# Side-chain replacements in a minibinder for a cyanobacterial nucleotidyltransferase domain

The target is a nucleotidyltransferase domain-containing protein from Cyanophyceae: MLKNIKLPMVEIAQFCQRWNLTEFALFGSVLRDDFCSDSSDIDVMIQFHPDAYAAFKGLDYFGALDQMEAELKSLFARDVDIIVRSSIEKSPNYLRRREILSTAKVIYDSSGSSRSV

Its site combines an aromatic patch, several acidic side chains and a serine-rich stretch. Two helices of an 83-residue minibinder lie against it.

Starting design: SPSEKNKRYAERAEREVQNYADASTEEDREFLKGILSQVERLLKKLEREMEKDEGASKEEKEKQAAIFARLIQIREQLISILQ

Backbone model:
Amino acid sequence: MLKNIKLPMVEIAQFCQRWNLTEFALFGSVLRDDFCSDSSDIDVMIQFHPDAYAAFKGLDYFGALDQMEAELKSLFARDVDIIVRSSIEKSPNYLRRREILSTAKVIYDSSGSSRSV
Amino acid sequence: SPSEKNKRYAERAEREVQNYADASTEEDREFLKGILSQVERLLKKLEREMEKDEGASKEEKEKQAAIFARLIQIREQLISILQ
Repeated sequence: MLKNIKLPMVEIAQFCQRWNLTEFALFGSVLRDDFCSDSSDIDVMIQFHPDAYAAFKGLDYFGALDQMEAELKSLFARDVDIIVRSSIEKSPNYLRRREILSTAKVIYDSSGSSRSV
Repeated sequence: SPSEKNKRYAERAEREVQNYADASTEEDREFLKGILSQVERLLKKLEREMEKDEGASKEEKEKQAAIFARLIQIREQLISILQ
């Protein structure tokens, strides 16, 4: 259980299944003491299954990310910023890449497990 | 709004340009070709919207023109990476 937010685990799992995600993780201020419960965005890292394009229902890549952020905004009642694991792994900004990948907390993965702390 | 959507798309494309600046694998290059294709489609759509938007305020027209210019630069960056 995270101290900064109550996680709607069933809805998160359903979201991941609808979009065919292999991973859903939190990072950034939501994991730290500097999170502002009334104003902070939630930073989410996802990973698509290789065959996820079919789940886009005709949306292109940017449209799918927009729709996903809109659905998560409704779910968490605040703005959500999605990054994709495969994209951040390619980033030449090694400090940002390392910080995110080493501190992200996996909430859902494709093994069917919802991860707790 | 169409301007907010187009701005978010430009920001997403910029992030991928930055992330894949050193793209070297065939998989990375195929991903970026998809991003380039999406940017090109957006440029065509935005151009048509700008041509037909006679009722938009001057401020809104200026925002759309700025987004268009930004997308042109992103397109050139993507082409450069893919060469």

Every structure here is computed, and every verdict on binding is inferred from those models rather than measured. Replacements are always in the binder, and each mutant is made from the running best, initially the starting design.

## R8Y, Y9F, R15K, R41F

R8 and R15 form salt bridges with target D66 and D81, Y9 touches target F62, G63 and D66, and R41 grazes target D60. What happens when all four change?

Prediction: The mutant is a far poorer predicted binder. Y8 hydrogen-bonds to target E69, but both salt bridges disappear, as does position 9's hydrogen bond to the target G63 backbone. These polar losses probably outweigh the gain.

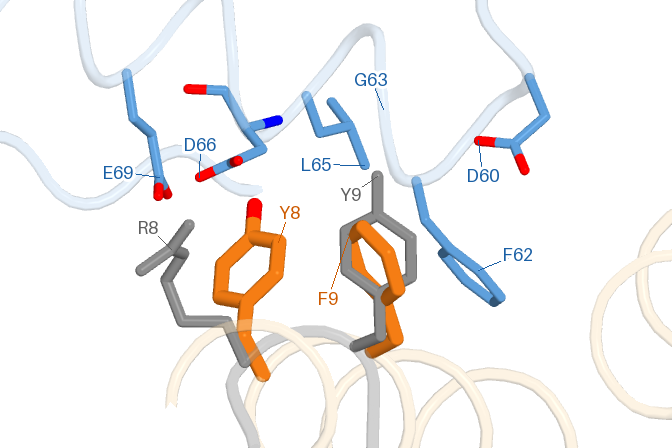
Y9F and R8Y near target F62, D66 and E69, with old side chains gray, new ones orange and target residues blue. These views use one predicted model apiece and draw its polar contacts as dashes; the text goes by what most predictions agree on, which may be fewer bonds.

## R12F, N19D

In helix 1, R12 lies against target F62 and L65 and pairs with target D66 and E69, while N19 meets target S87 and S91. How do phenylalanine and aspartate fare?

Prediction: Together they are predicted to be very harmful, leaving no reliable binding arrangement. Removing positive charge beside target acids, with nothing to compensate, may be responsible.

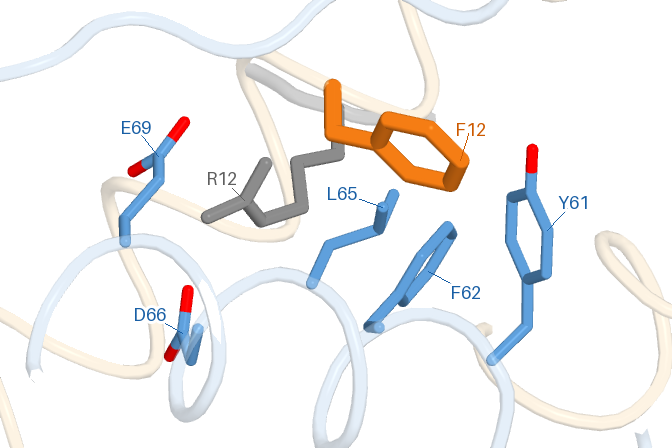
R12F, overlaid on the earlier pose, near target F62, L65, D66 and E69.

## K5R, D28N

K5 skims target D66, and D28 in helix 2 pairs with target K90. Do similar side chains serve?

Prediction: This mutant is far inferior by the score, and its placement is uncertain. Neutral asparagine cannot keep the salt bridge, a plausible cause, though K5R may contribute.

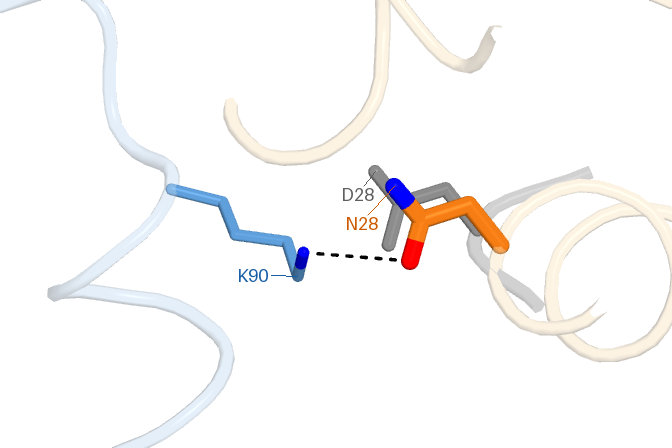
D28N beside target K90.

## Y9L, I35M

Y9 and I35 meet target F62 from different helices, and I35 also touches target Y61. What do other hydrophobic shapes do?

Prediction: They make a much poorer predicted binder that docks ambiguously. The aromatic patch may require a particular fit as well as hydrophobicity.

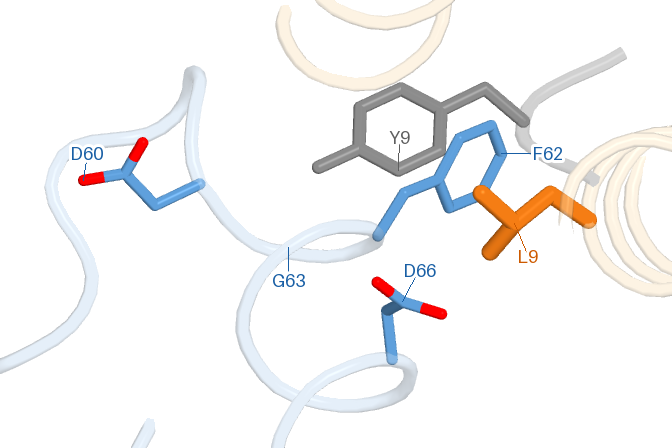
Y9L near target F62, G63 and D66.

## R12F, N19D, Q38G, E47A

R12 pairs with target acids, N19 meets target serines, Q38 hydrogen-bonds to target D60 and the nearby backbone, and E47 has no lasting contact. What follows from replacing them together?

Prediction: The set is predicted to be very harmful, and no dependable complex emerges. Glycine removes Q38's hydrogen-bonding group and may loosen helix 2, but R12F with N19D already fares badly without it.

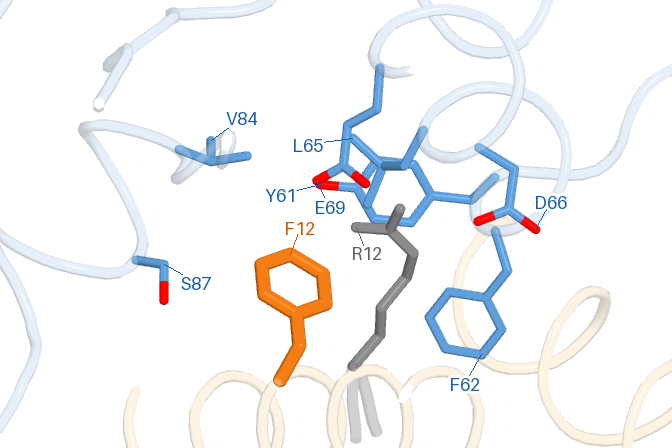
R12F near target Y61, F62, D66 and E69.

## N19T, Q38K

N19 rests on target S87 and S91, while Q38 bonds to the backbone of target Y61 and F62. How do threonine and lysine compare?

Prediction: By the score they are far inferior, with no settled pose. Lysine may be unable to reproduce the bonds of glutamine's amide, which both donates and accepts hydrogen bonds.

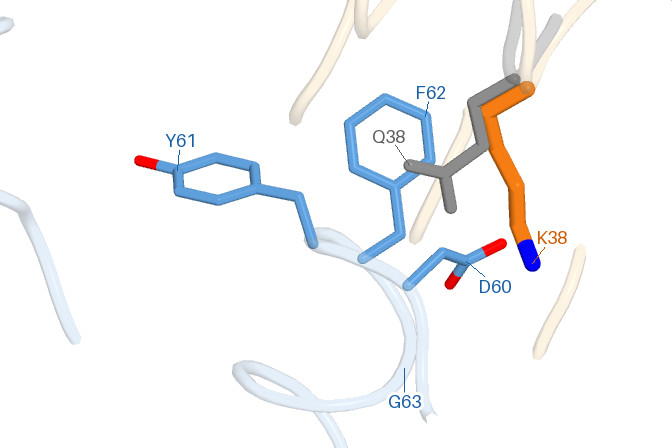
Q38K, overlaid on the earlier pose, near target D60, Y61 and F62.

## K5S, F31Y

K5 scarcely reaches target D66, and F31 leans on target Y61. What if the first shrinks and the second gains a hydroxyl?

Prediction: The result is a far poorer predicted binder, of uncertain orientation. The hydroxyl might be awkward to bury, but the contacts offer no clear explanation.

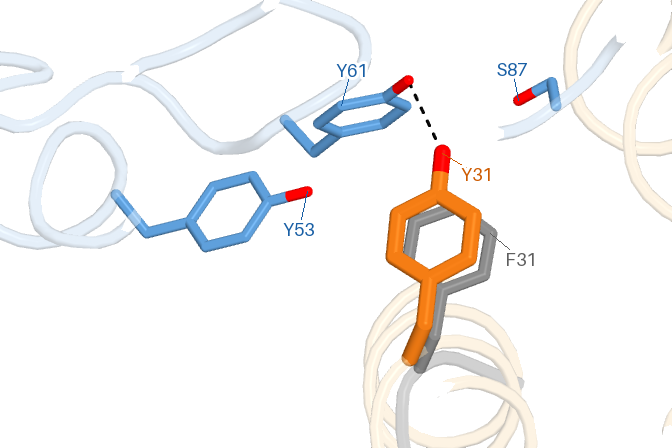
F31Y near target Y53, Y61 and S87.

## Y9M, R12H, N19H, D28W

Y9 and R12 cover target F62 and D66, N19 meets target serines, and D28 pairs with target K90. How does this broad change fare?

Prediction: It is predicted to be very harmful, and the binder cannot be placed reliably. Losing charge pairs at both ends of the site is one possible cause.

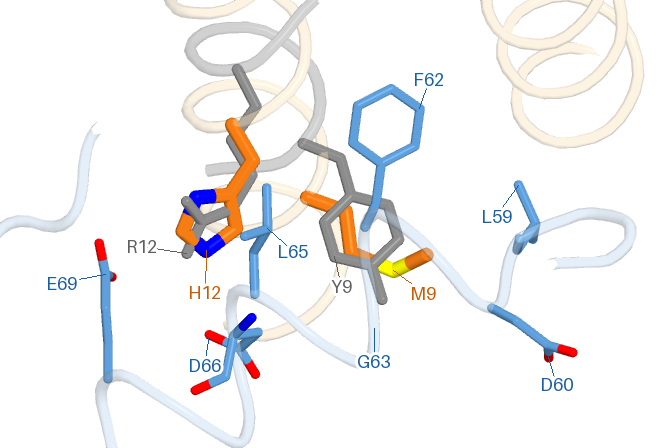
R12H and Y9M near target F62, D66 and E69.

## N19D, D22N

N19 sits against target S87 and S91, and loop residue D22 brushes target P92. What happens when amide and acid trade places?

Prediction: The mutant is superior by the score and becomes the running best, carrying both replacements forward. D19 adds a hydrogen bond to target S91, R15 gains one to the target I82 backbone, and N22 remains peripheral. The added bonds may seat helix 1 better, though neither replacement is tested alone.

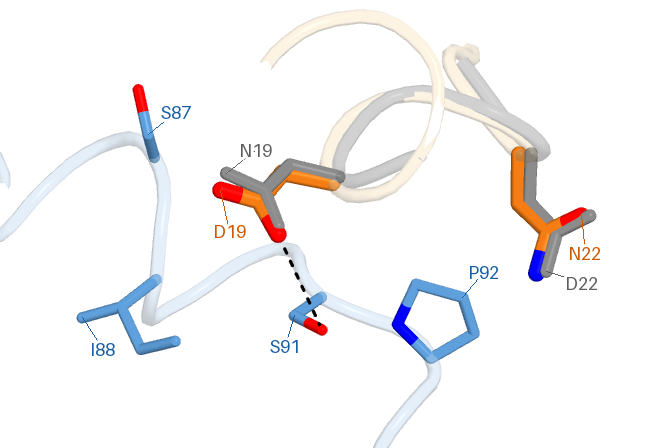
N19D and D22N near target S87, S91 and P92.

## E11K, R12F, R41E, S57T

E11 and loop residue S57 lack stable target contacts, R12 pairs with target D66 and E69, and R41 now pairs with target D60. What does redistributing these charges do?

Prediction: This is a better predicted binder, and all four replacements enter the running best. K11 forms salt bridges with target E69 and D81, and F12 lies across target F62, L65, D66 and E69. E41 and T57 make no lasting contact. E16 gains target Y61 and V39 gains target F62, while Y9 loses its hydrogen bond to the target backbone.

K11 plausibly supplies the positive charge that position 12 gives up. That could explain why F12 and D19 work together here but not earlier, although other residues also differ.

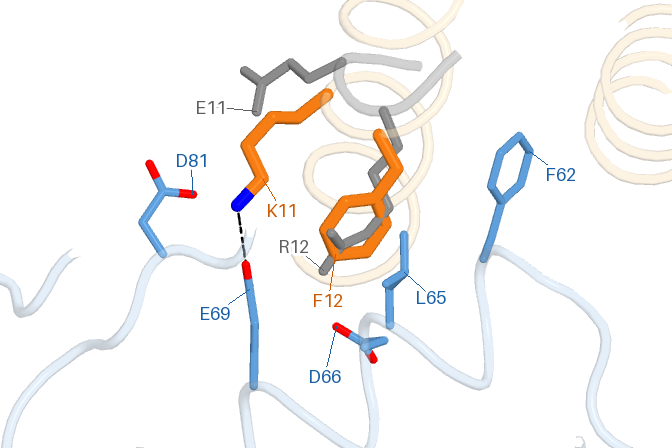
R12F and E11K near target F62, L65, E69 and D81.

## R8Y, Y9L, F12E, E16R

R8 pairs with target D66, Y9 and F12 cover target F62, and E16 hydrogen-bonds to target Y61 and S87. How does helix 1 take these replacements?

Prediction: The mutant is far inferior by the score and lacks a trustworthy pose. Among several possible causes, E12 would bring negative charge close to target D66 and E69.

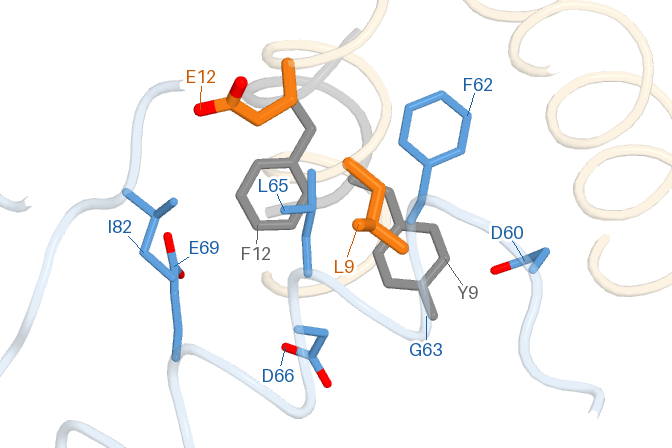
F12E and Y9L near target F62, D66 and E69.

## A13S, D19N, N22T, F31L

A13 touches target F62, D19 meets target S87 and S91, N22 grazes target P92, and F31 contacts target Y53 and Y61. What do these modest changes do?

Prediction: Together they are predicted to be very harmful, leaving the docking unresolved. A polar serine and a lost ring may both weaken packing against the target's aromatics.

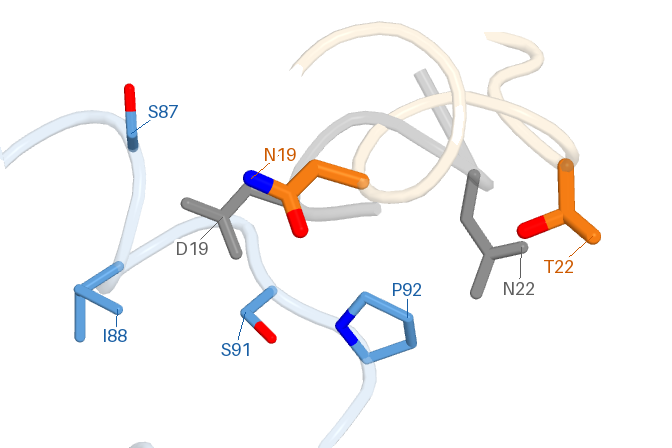
D19N and N22T near target S87, S91 and P92.

## E16V, Y20G

E16 bonds to target Y61 and S87, and Y20 lies along target S87 and K90. What comes of smaller side chains?

Prediction: They give a much poorer predicted binder with no clear placement. Valine cannot make those hydrogen bonds and glycine offers little packing surface, which probably loosens the hold around target S87.

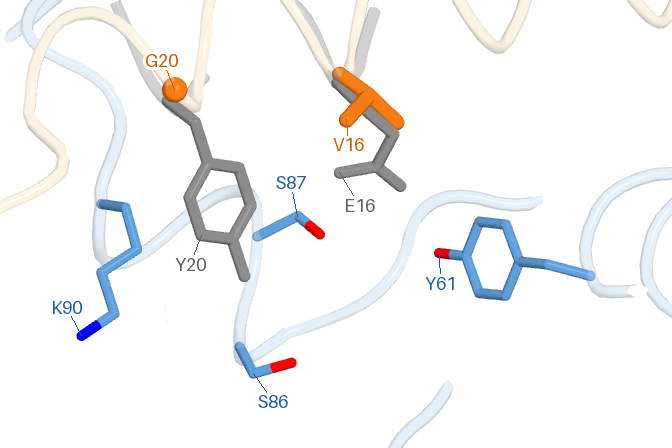
E16V and Y20G, overlaid on the earlier pose, near target Y61, S87 and K90.

## A21Q, D28E, F31M, V39A

A21 skims target P92, D28 pairs with target K90, and F31 and V39 meet the target's aromatic patch. How do different lengths and shapes fare?

Prediction: By the score the mutant is far inferior, and its pose is doubtful. Reduced packing from helix 2 is a reasonable guess, since E28 keeps the negative charge.

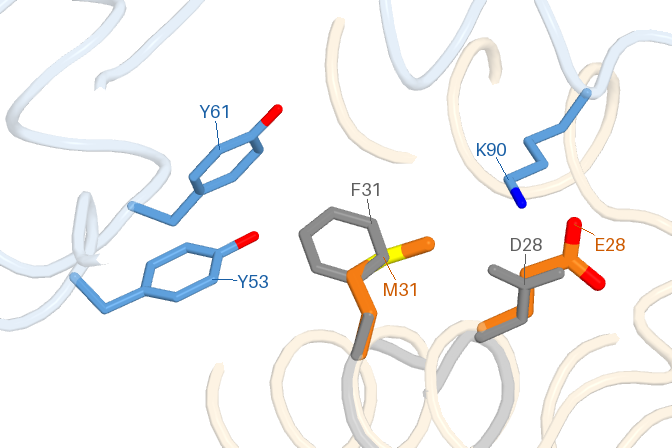
F31M and D28E, overlaid on the earlier pose, near target Y53, Y61 and K90.

## R8N, R15Q

R8 pairs with target D66, while R15 engages target D81 and the target I82 backbone. What happens with neutral amides?

Prediction: The pair is predicted to be very harmful, and no convincing complex forms. Neither amide can make a salt bridge, suggesting that at least one of these charges matters.

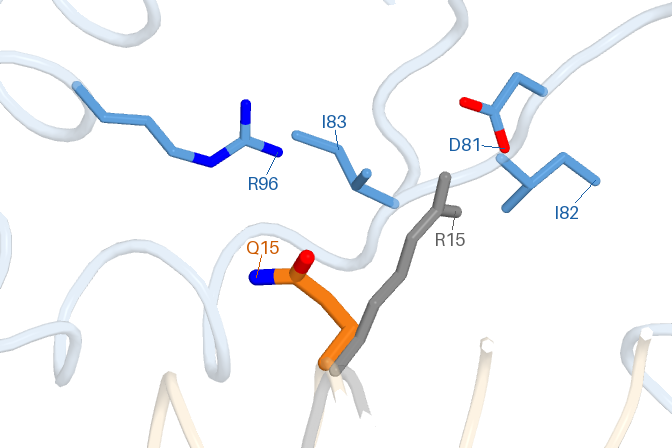
R15Q, overlaid on the earlier pose, near target D81, I82 and R96.

## D19H, F31M

D19 nestles against target S87 and S91, and F31 against target Y53 and Y61. What if one position gains a ring and the other loses one?

Prediction: The mutant is a far poorer predicted binder, without a definite pose. Histidine may crowd the serines, or methionine may cover the tyrosines less well.

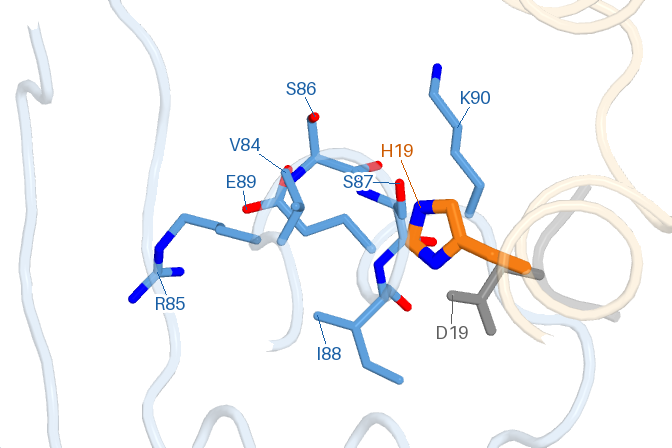
D19H, overlaid on the earlier pose, near target S87, I88 and K90.

## R8H, D19L

R8 forms a salt bridge with target D66, and D19 adjoins the target serines. How do histidine and leucine compare?

Prediction: They are far inferior by the score, leaving the binding geometry uncertain. Shorter, mostly neutral histidine probably loses the bridge, and leucine may suit the polar surroundings poorly.

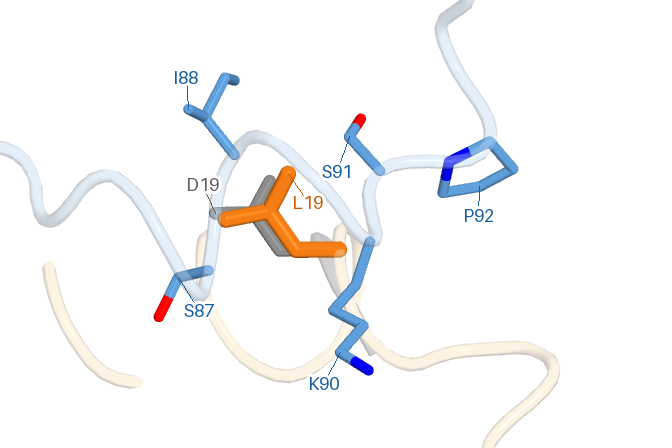
D19L, overlaid on the earlier pose, near target S87, S91 and P92.

## K5R, N22G, R29K, Q38P

K5 and N22 lightly touch the target, R29 has no stable contact, and Q38 bonds to the backbone of target Y61 and F62. What does this combination do?

Prediction: It is predicted to be very harmful, with no reliable docking. Proline is the likeliest cause, as it lacks the amide side chain and tends to disrupt helices.

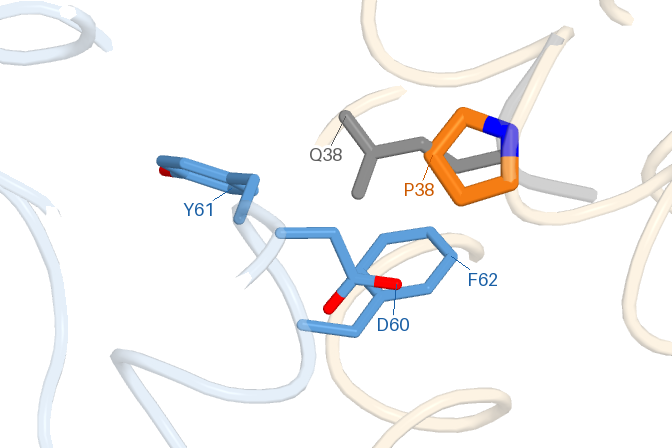
Q38P, overlaid on the earlier pose, near target D60, Y61 and F62.

## F12H, E47A

F12 spans target F62, L65, D66 and E69, while E47 has no regular target partner. How does a more polar ring fare alongside alanine?

Prediction: The pair is predicted to be harmless, ranking about level, and the running best stays unchanged. H12 still lies against target F62 and L65 and hydrogen-bonds to target E69, while R15 sits near the like-charged target R96. The new bond may offset lost packing.

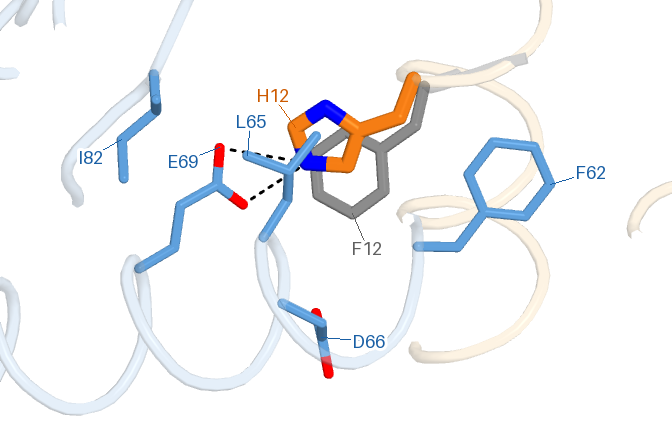
F12H near target F62, L65 and E69.

## The overall best

Final design: SPSEKNKRYAKFAEREVQDYANASTEEDREFLKGILSQVEELLKKLEREMEKDEGATKEEKEKQAAIFARLIQIREQLISILQ

It carries E11K, R12F, N19D, D22N, R41E and S57T. It is a far better predicted binder than the start, with a confidently modelled interface.

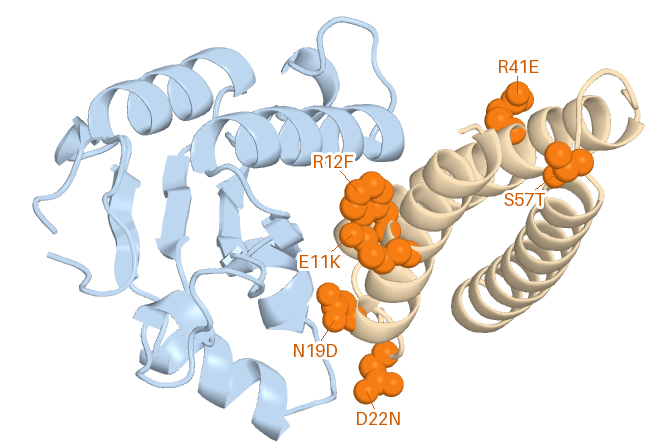
The final complex, with the target pale blue, the binder pale orange and side chains that differ from the start as orange spheres.

## What this target wants

The predictions favor hydrophobic cover for target F62 from binder Y9, F12, A13, I35 and V39, with F31 against target Y53 and Y61. Histidine appears to serve about as well as phenylalanine at position 12.

Around this core, they favor positive side chains at binder positions 8, 11 and 15, facing target D66, E69 and D81, and an acid at 28 facing target K90. Binder E16, D19 and Y20 fit the region around target S87, while Q38 supplies an amide for the target backbone.

The predictions disfavor uncompensated loss of positive charge in helix 1, an acid at position 12, bulky residues at 19, loss of the rings at 9 and 31, and glycine or proline in the contacting helices. Because every mutant combines replacements, these preferences for individual positions remain inferences.